A binder for this site has to cover a largely nonpolar stretch of helices while also accommodating the polar and acidic side chains scattered among them. Burying leucine, valine and tryptophan is generally favorable, but burying an amide or a carboxylate costs energy unless something replaces the water it loses. The target is a bacterial DUF2017 domain-containing protein, possibly just one domain of it, and the binder is a nanobody of 122 residues.

Target sequence: MELDEWLADTDALAALDAAYAAAWEATDSELLALCRDRMAMLLRHQPTLDSLTDDDRRELSAWPTSTTLTDVQRAALDFTEQYVVDVSSLTDAHADALRAHLDDSAFATFVNALLVIEQRMSLELVLGGVL

Starting nanobody: QVQLVESGGGSVQPGGSLRLSCVVSGYDLSLLLRGWFRQVPGKGLEWVSGILARIGVTYYADSVKGRFTISQDNAKNTVYLQMNSLKPEDTAMYYCAALARLRRLLLYGDYWGKGTQVTVSS

Modelled complex:
């Protein structure tokens, strides 16, 4: 089955592009970029990895023991890690740690942004240049 | 092993409705795309509808827009196709499909059901 048939003659890619832009506008961009970069490491998304410095890669690889990350950054990275690796292992504790720093609206917006970034990044991995 | 199982096919008169279901089982998958394809005997597969599983964006072939609705229930690992205003040309074997990543192994693949028959005739 040709993979381009999944997206043939559709508004789906335009809708994804709009959702992607909206997610970045609605979310703390520094926090989201950190989590986007960790997601790329977990999924081995080479275009994103190519834009990271060696220092960024080193810090994100060791994020649980980093002394330069803020508490909200750690909570967001922990949430992102569990979401990407195995969403069924996400606990209320992961969500509560992040909600200690983000109000309900900001938390919902951040989670939605992760979904959009993962959708786009995964399509790029599987479909290559179609996106 | 991963299985996609369709249900809800059958025979209806023109103008009738059917609801197809597709359940994914036997797996640890992260679903990326879900969709429906159909095949009339002697013709190739025709894409019908899809959904971007992470964000819920739906999209449709022109031939079914306004008549068919795709939806998903992630808690039940199920995708649906509500088929209204059915026409004789909608008669086909309908296949559920998914593009997904095996968690932990980061292995992408496409998975297919065995199909469910939809027949629209007077």

Every structure and binding outcome described here comes from computation, with no experimental measurement behind it. Residues are numbered sequentially along each chain, without an antibody numbering scheme.

In the starting model, the nanobody's CDR1 and CDR2 loops converge on target Q119, while its framework rests against target M1 and W6. CDR3 reaches target L125 and V126 and forms salt bridges with E118 and D86. Each candidate is made from the running best, initially this design.

## Candidate 1: L33D

L33D scores far below the starting design. Binder L33, in CDR1, lies against target W6 and L123, and with aspartate there the nanobody has no reliable placement. A likely reason is that a short, charged side chain covers these nonpolar neighbors poorly and is costly to remove from water.

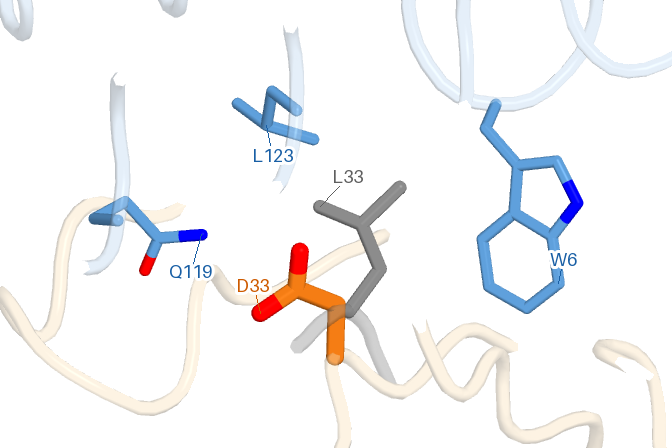
L33D overlaid on the earlier pose near target W6, Q119 and L123, with the old side chain in gray, the new one in orange and target residues in blue. Dashes in these pictures mark polar contacts in a single prediction; a bond that most other predictions lack is treated as absent in the text.

## Candidate 2: L33N/R34L/I55P

With L33N/R34L/I55P, predicted affinity falls sharply. In the running best, L33 touches target W6 and L123, R34 grazes W6, and CDR2 residue I55 sits among target L16, L115, V116 and Q119. The variant yields no dependable complex. Asparagine adds polarity and proline constrains the backbone, so either could hurt, but their effects cannot be separated from that of R34L.

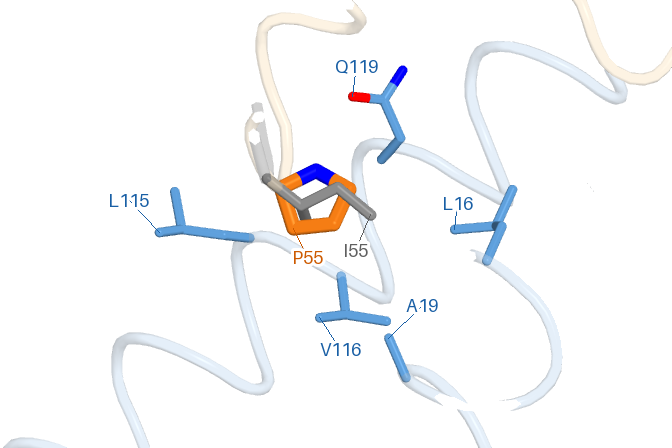
I55P superimposed on the earlier pose, with target L16, A19, L115, V116 and Q119.

## Candidate 3: R34A

The R34A variant is expected to be a much weaker binder. The CDR1 arginine only brushes target W6, yet replacing it leaves the binding geometry uncertain. So marginal a contact does not explain the result, and the starting design remains the running best.

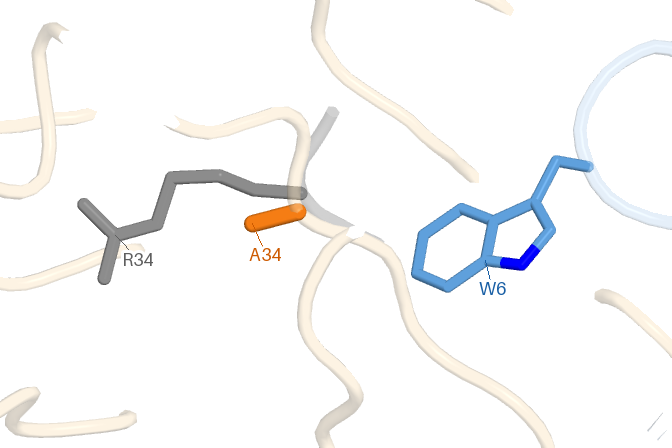
R34A placed on the earlier pose beside target W6.

## Candidate 4: L32I

With L32I, the modelled interface improves. In CDR1, L32 makes a backbone hydrogen bond to target Q119 and packs against Q119, S122 and L123. Isoleucine retains the hydrogen bond and the S122 and L123 contacts, but gives up the packing against Q119. Branching closer to the backbone may suit the loop's shape, though the contacts alone show no reason for the gain. L32I is carried forward.

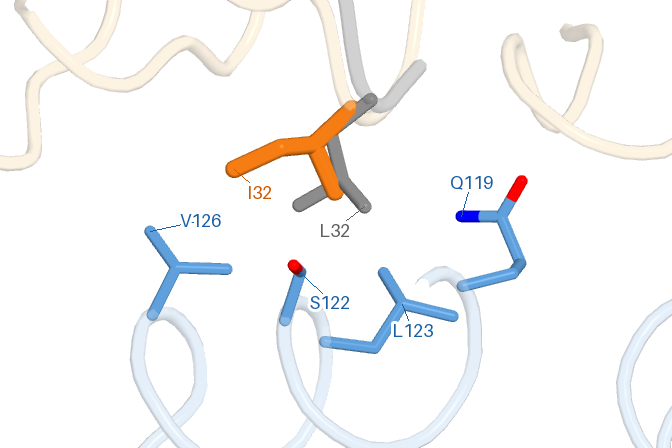
L32I with target Q119, S122, L123 and V126.

## Candidate 5: G50R/I55V/L99I

G50R/I55V/L99I scores far below the new running best. Binder G50 has no persistent target contact, I55 meets target L115, V116 and Q119, and L99 in CDR3 meets target L3 and V126. No trustworthy pose emerges after the mutations. Arginine may crowd the space around glycine, or the altered aliphatic side chains may fit less well; this candidate cannot distinguish the two.

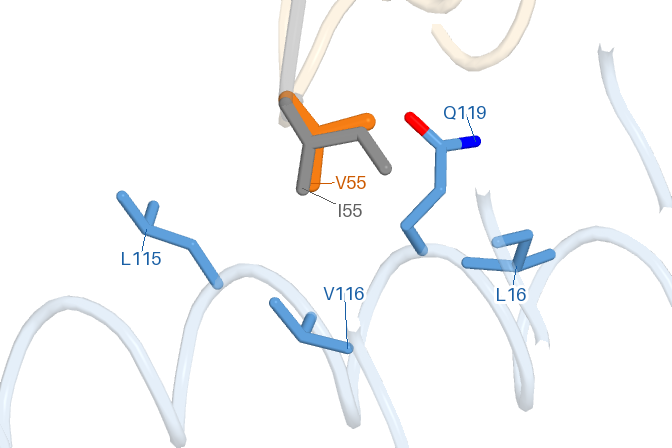
I55V overlaid on the earlier pose, among target L16, L115, V116 and Q119.

## Candidate 6: R34A/R54L/L99Y

Predicted affinity rises with R34A/R54L/L99Y. At binder position 54, leucine gives up arginine's salt bridge to target E118 but still packs against E118 and Q119 and keeps the backbone hydrogen bond to Q119. At position 99, leucine touches target L3 and V126, whereas tyrosine reaches W6, V126 and L127, perhaps covering this nonpolar patch more fully. Binder A34 grazes target W6, where R34 has no steady contact in the preceding design.

Elsewhere, binder R101 gains a hydrogen bond to the backbone of target V84, R104 meets target D86, and L106 trades target L43 and R44 for V84. Binder I32 loses contact with target L123.

No single mutation can take the credit. Notice that R34A, very damaging alone in the starting design, is tolerated here, which suggests that its effect depends on the surrounding sequence. All three mutations join L32I in the running best.

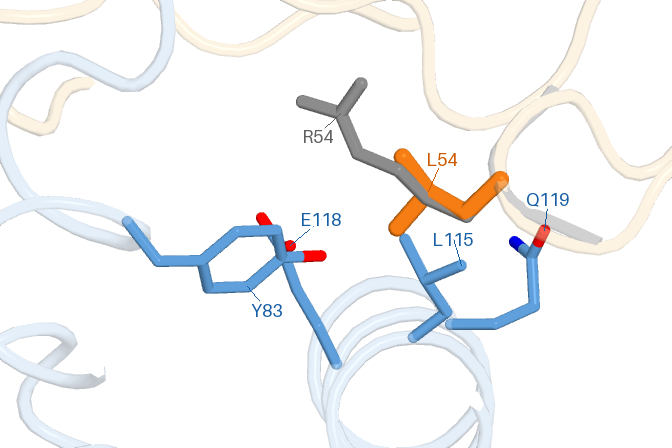
R54L with target Y83, L115, E118 and Q119.

## Candidate 7: Y59M/Y99L/R101S

The modelled interface deteriorates severely with Y59M/Y99L/R101S. Binder Y59 hydrogen-bonds to the backbone of target W6 and lies against L7, T10 and A12. Y99 covers target W6, V126 and L127, while R101 links target E118 to the V84 backbone. The variant cannot be placed with confidence, plausibly because it sheds aromatic surface, hydrogen-bonding groups and a paired charge at once.

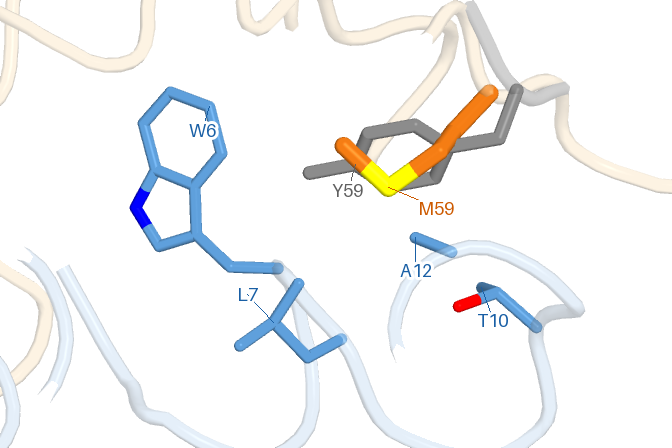
Y59M set on the earlier pose near target W6, L7, T10 and A12.

## Candidate 8: R103L

For R103L, predicted affinity is much lower. In the running best this CDR3 arginine rests against target V87, and the leucine variant has no settled pose. That contact offers little explanation, since leucine ought to suit a valine neighbor. The positive charge may matter near target D86, which R103 pairs with in the starting model.

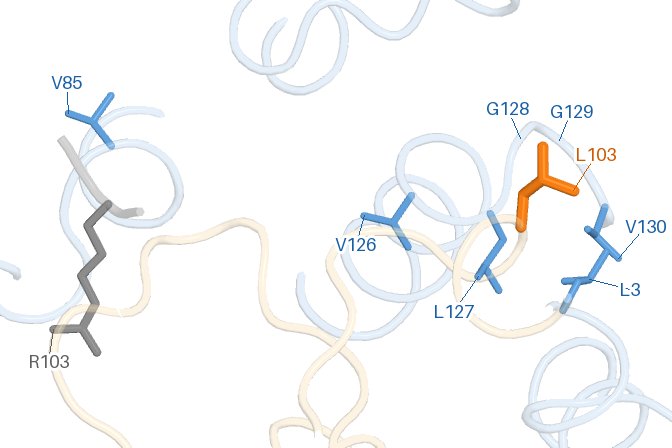
R103L overlaid on the earlier pose, with target residues including L3, V85, V126 and L127.

## Candidate 9: A97S/R101I/R104P

A97S/R101I/R104P is expected to give a far weaker binder. These CDR3 residues have distinct partners: A97 touches target W6, R101 engages target L43, V84 and E118, and R104 lies against target D86. The new contacts are too uncertain to read. Isoleucine cannot make the salt bridge and proline may distort the loop, although no mutation is tested separately.

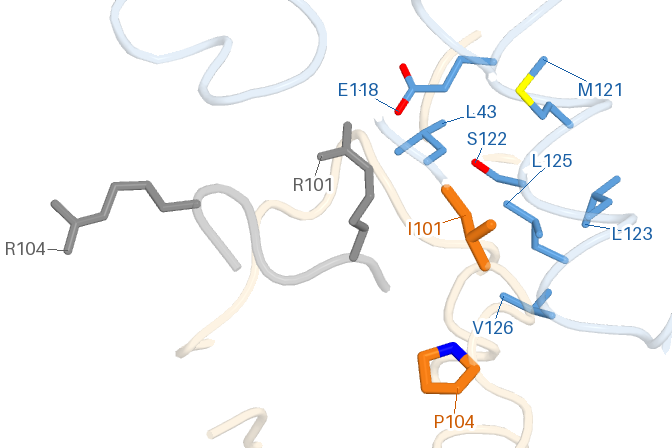
R101I and R104P on the earlier pose, with target residues including L43, E118, S122 and L125.

## Candidate 10: L52E/L105G/D110L

Predicted affinity falls steeply with L52E/L105G/D110L. Of the original residues, only L52 in CDR2 consistently touches the target, at Q119, and the variant finds no convincing placement. Glutamate could bring an unpaired charge into the interface, while the CDR3 mutations could alter that loop's shape without removing any direct contact.

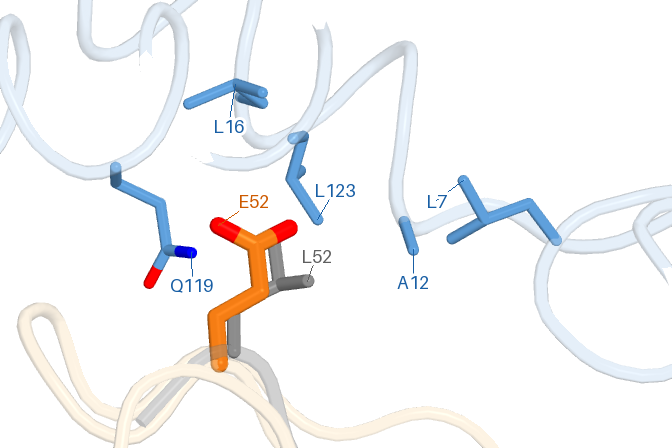
L52E superimposed on the earlier pose, with target L7, A12, L16, Q119 and L123.

## Candidate 11: G35D

G35D scores far below the running best. Binder G35 makes only glancing contact with target W6, and the aspartate variant has no well-defined binding mode. Glycine can be useful simply by leaving room, so the added bulk and charge beside the indole ring may be the problem.

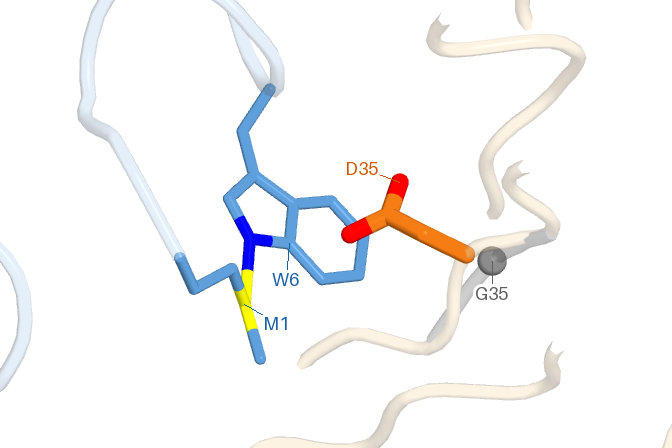
G35D placed on the earlier pose beside target M1 and W6.

## Candidate 12: L54G

With L54G, the modelled interface deteriorates greatly. Binder L54 packs against target E118 and Q119 and makes a backbone hydrogen bond to Q119; with glycine, the complex is no longer reliably predicted. Glycine could in principle keep that bond, so lost packing or a more flexible CDR2 is the likelier cause.

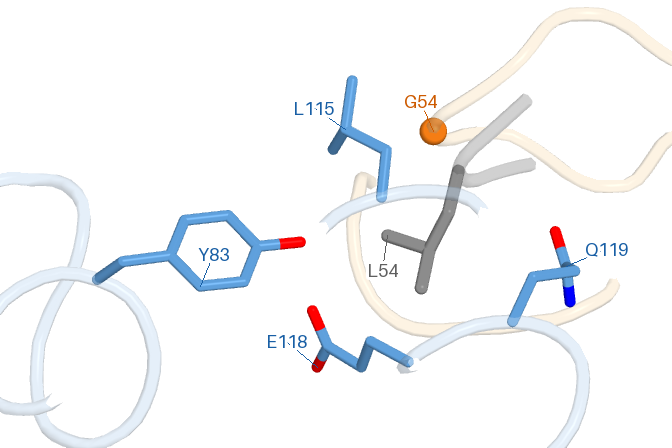
L54G overlaid on the earlier pose, with target Y83, L115, E118 and Q119.

## Candidate 13: I55Q

I55Q leaves predicted affinity far lower. Binder I55 nestles against target L16, L115 and V116, and both touches Q119 and forms a backbone hydrogen bond with it. Glutamine's contacts cannot be assigned with confidence. Its polar amide is probably a poor match for this aliphatic cluster, a reading consistent with the earlier losses in combinations that replace I55.

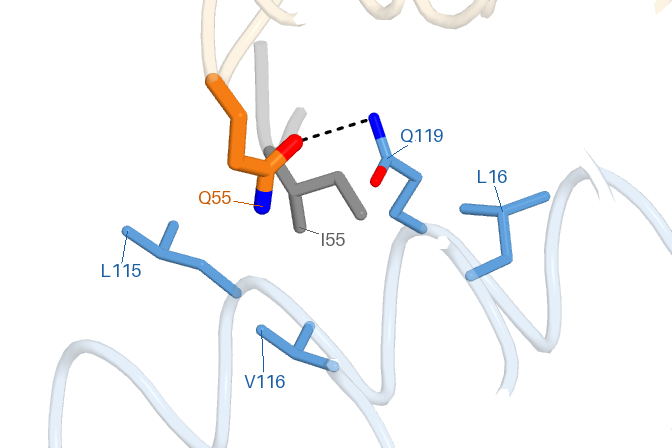
I55Q with target L16, L115, V116 and Q119.

## Candidate 14: L54H

The L54H variant is expected to be a much weaker binder. Where leucine engages target E118 and Q119, histidine makes no lasting contact, and the nanobody shifts on the target. Binder Y99 loses target L127, L106 loses target V84, and Y108 loses its hydrogen bond to target S122. A poor local fit in CDR2 thus appears to disturb CDR3's contacts as well.

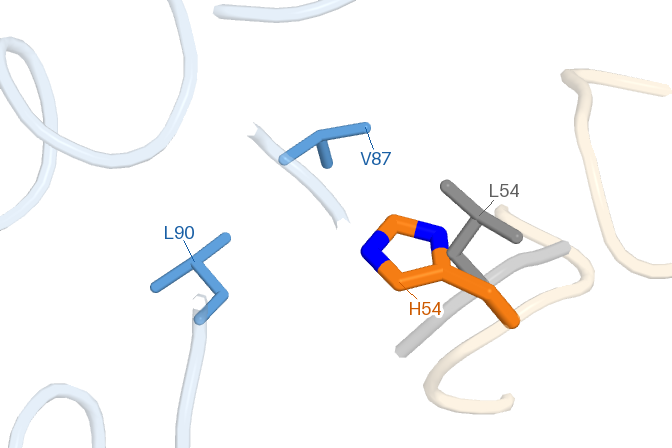
L54H with the old binder laid onto the new pose, showing target V87 and L90.

## Candidate 15: L54Y/Y59E/L106V

L54Y/Y59E/L106V scores below the running best by a wide margin. Beforehand, L54 sits against target E118 and Q119, Y59 bonds to the target W6 backbone and covers L7, T10 and A12, and L106 touches target V84. Afterward there is no credible pose. A bulky ring at 54, a charge at 59 and a shorter reach at 106 could each contribute.

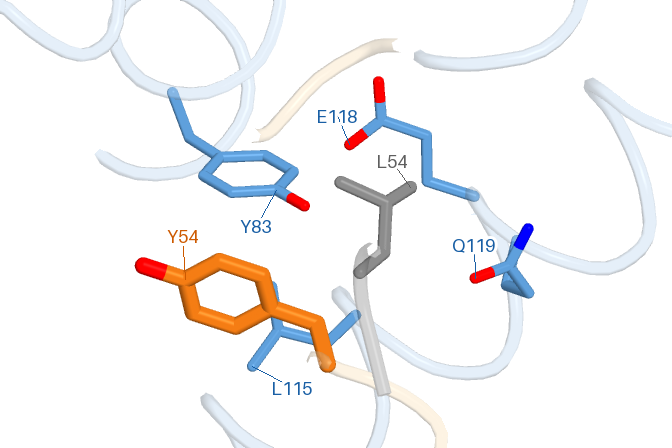
L54Y set on the earlier pose, with target Y83, L115, E118 and Q119.

## Candidate 16: R101K

With R101K, predicted affinity is essentially unchanged. Lysine preserves the salt bridge to target E118 and the hydrogen bond to the V84 backbone, but loses arginine's contact with L43. Meanwhile, binder R103 picks up target D86, and L106 picks up target L42 and V85. Either long, positive side chain seems able to serve here, and the running best keeps arginine.

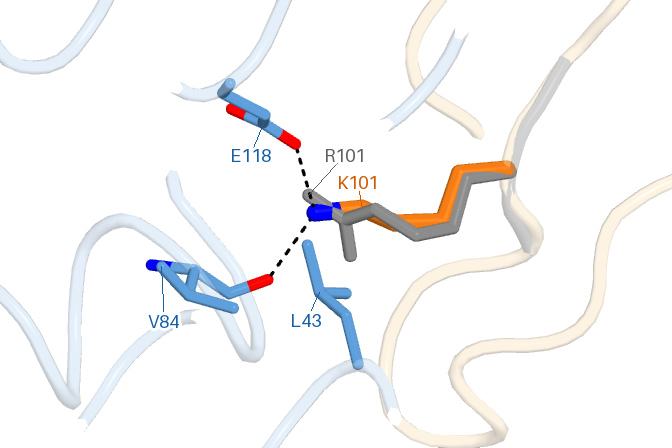
R101K with target L43, V84 and E118.

## The resulting design and what the site favors

The best design overall is candidate 6, which carries L32I/R34A/R54L/L99Y. It scores far above the start, and its interface is predicted with confidence.

Final nanobody: QVQLVESGGGSVQPGGSLRLSCVVSGYDLSLILAGWFRQVPGKGLEWVSGILALIGVTYYADSVKGRFTISQDNAKNTVYLQMNSLKPEDTAMYYCAAYARLRRLLLYGDYWGKGTQVTVSS

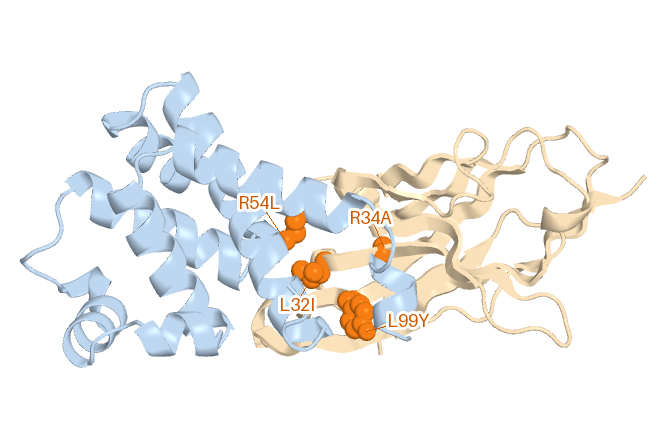
The whole final complex, with the target in pale blue, the binder in pale orange and the side chains that differ from the start as orange spheres.

The predictions favor nonpolar side chains over the target's nonpolar patches: binder L33 against target W6 and L123, and I55 against target L16, L115 and V116. Isoleucine is preferred to leucine at binder position 32. Tyrosines at 59 and 99 engage target W6 and nearby residues, although both positions are varied only alongside others.

Around target Q119, the favored arrangement uses backbone hydrogen bonds involving binder positions 32, 53, 54 and 55. Leucine at 54 scores far above glycine or histidine, and the best design does without a salt bridge there. Positive charge is favored in CDR3, with arginine or lysine at 101 to pair with target E118 and the V84 backbone, and arginine over leucine at 103.

The predictions disfavor aspartate at binder positions 33 and 35, beside target W6, and glutamine at 55. They also argue against treating lightly contacting positions such as 34 and 35 as free to change, since a mutation there can undo the modelled complex and, at 34, the outcome appears to depend on the rest of the sequence.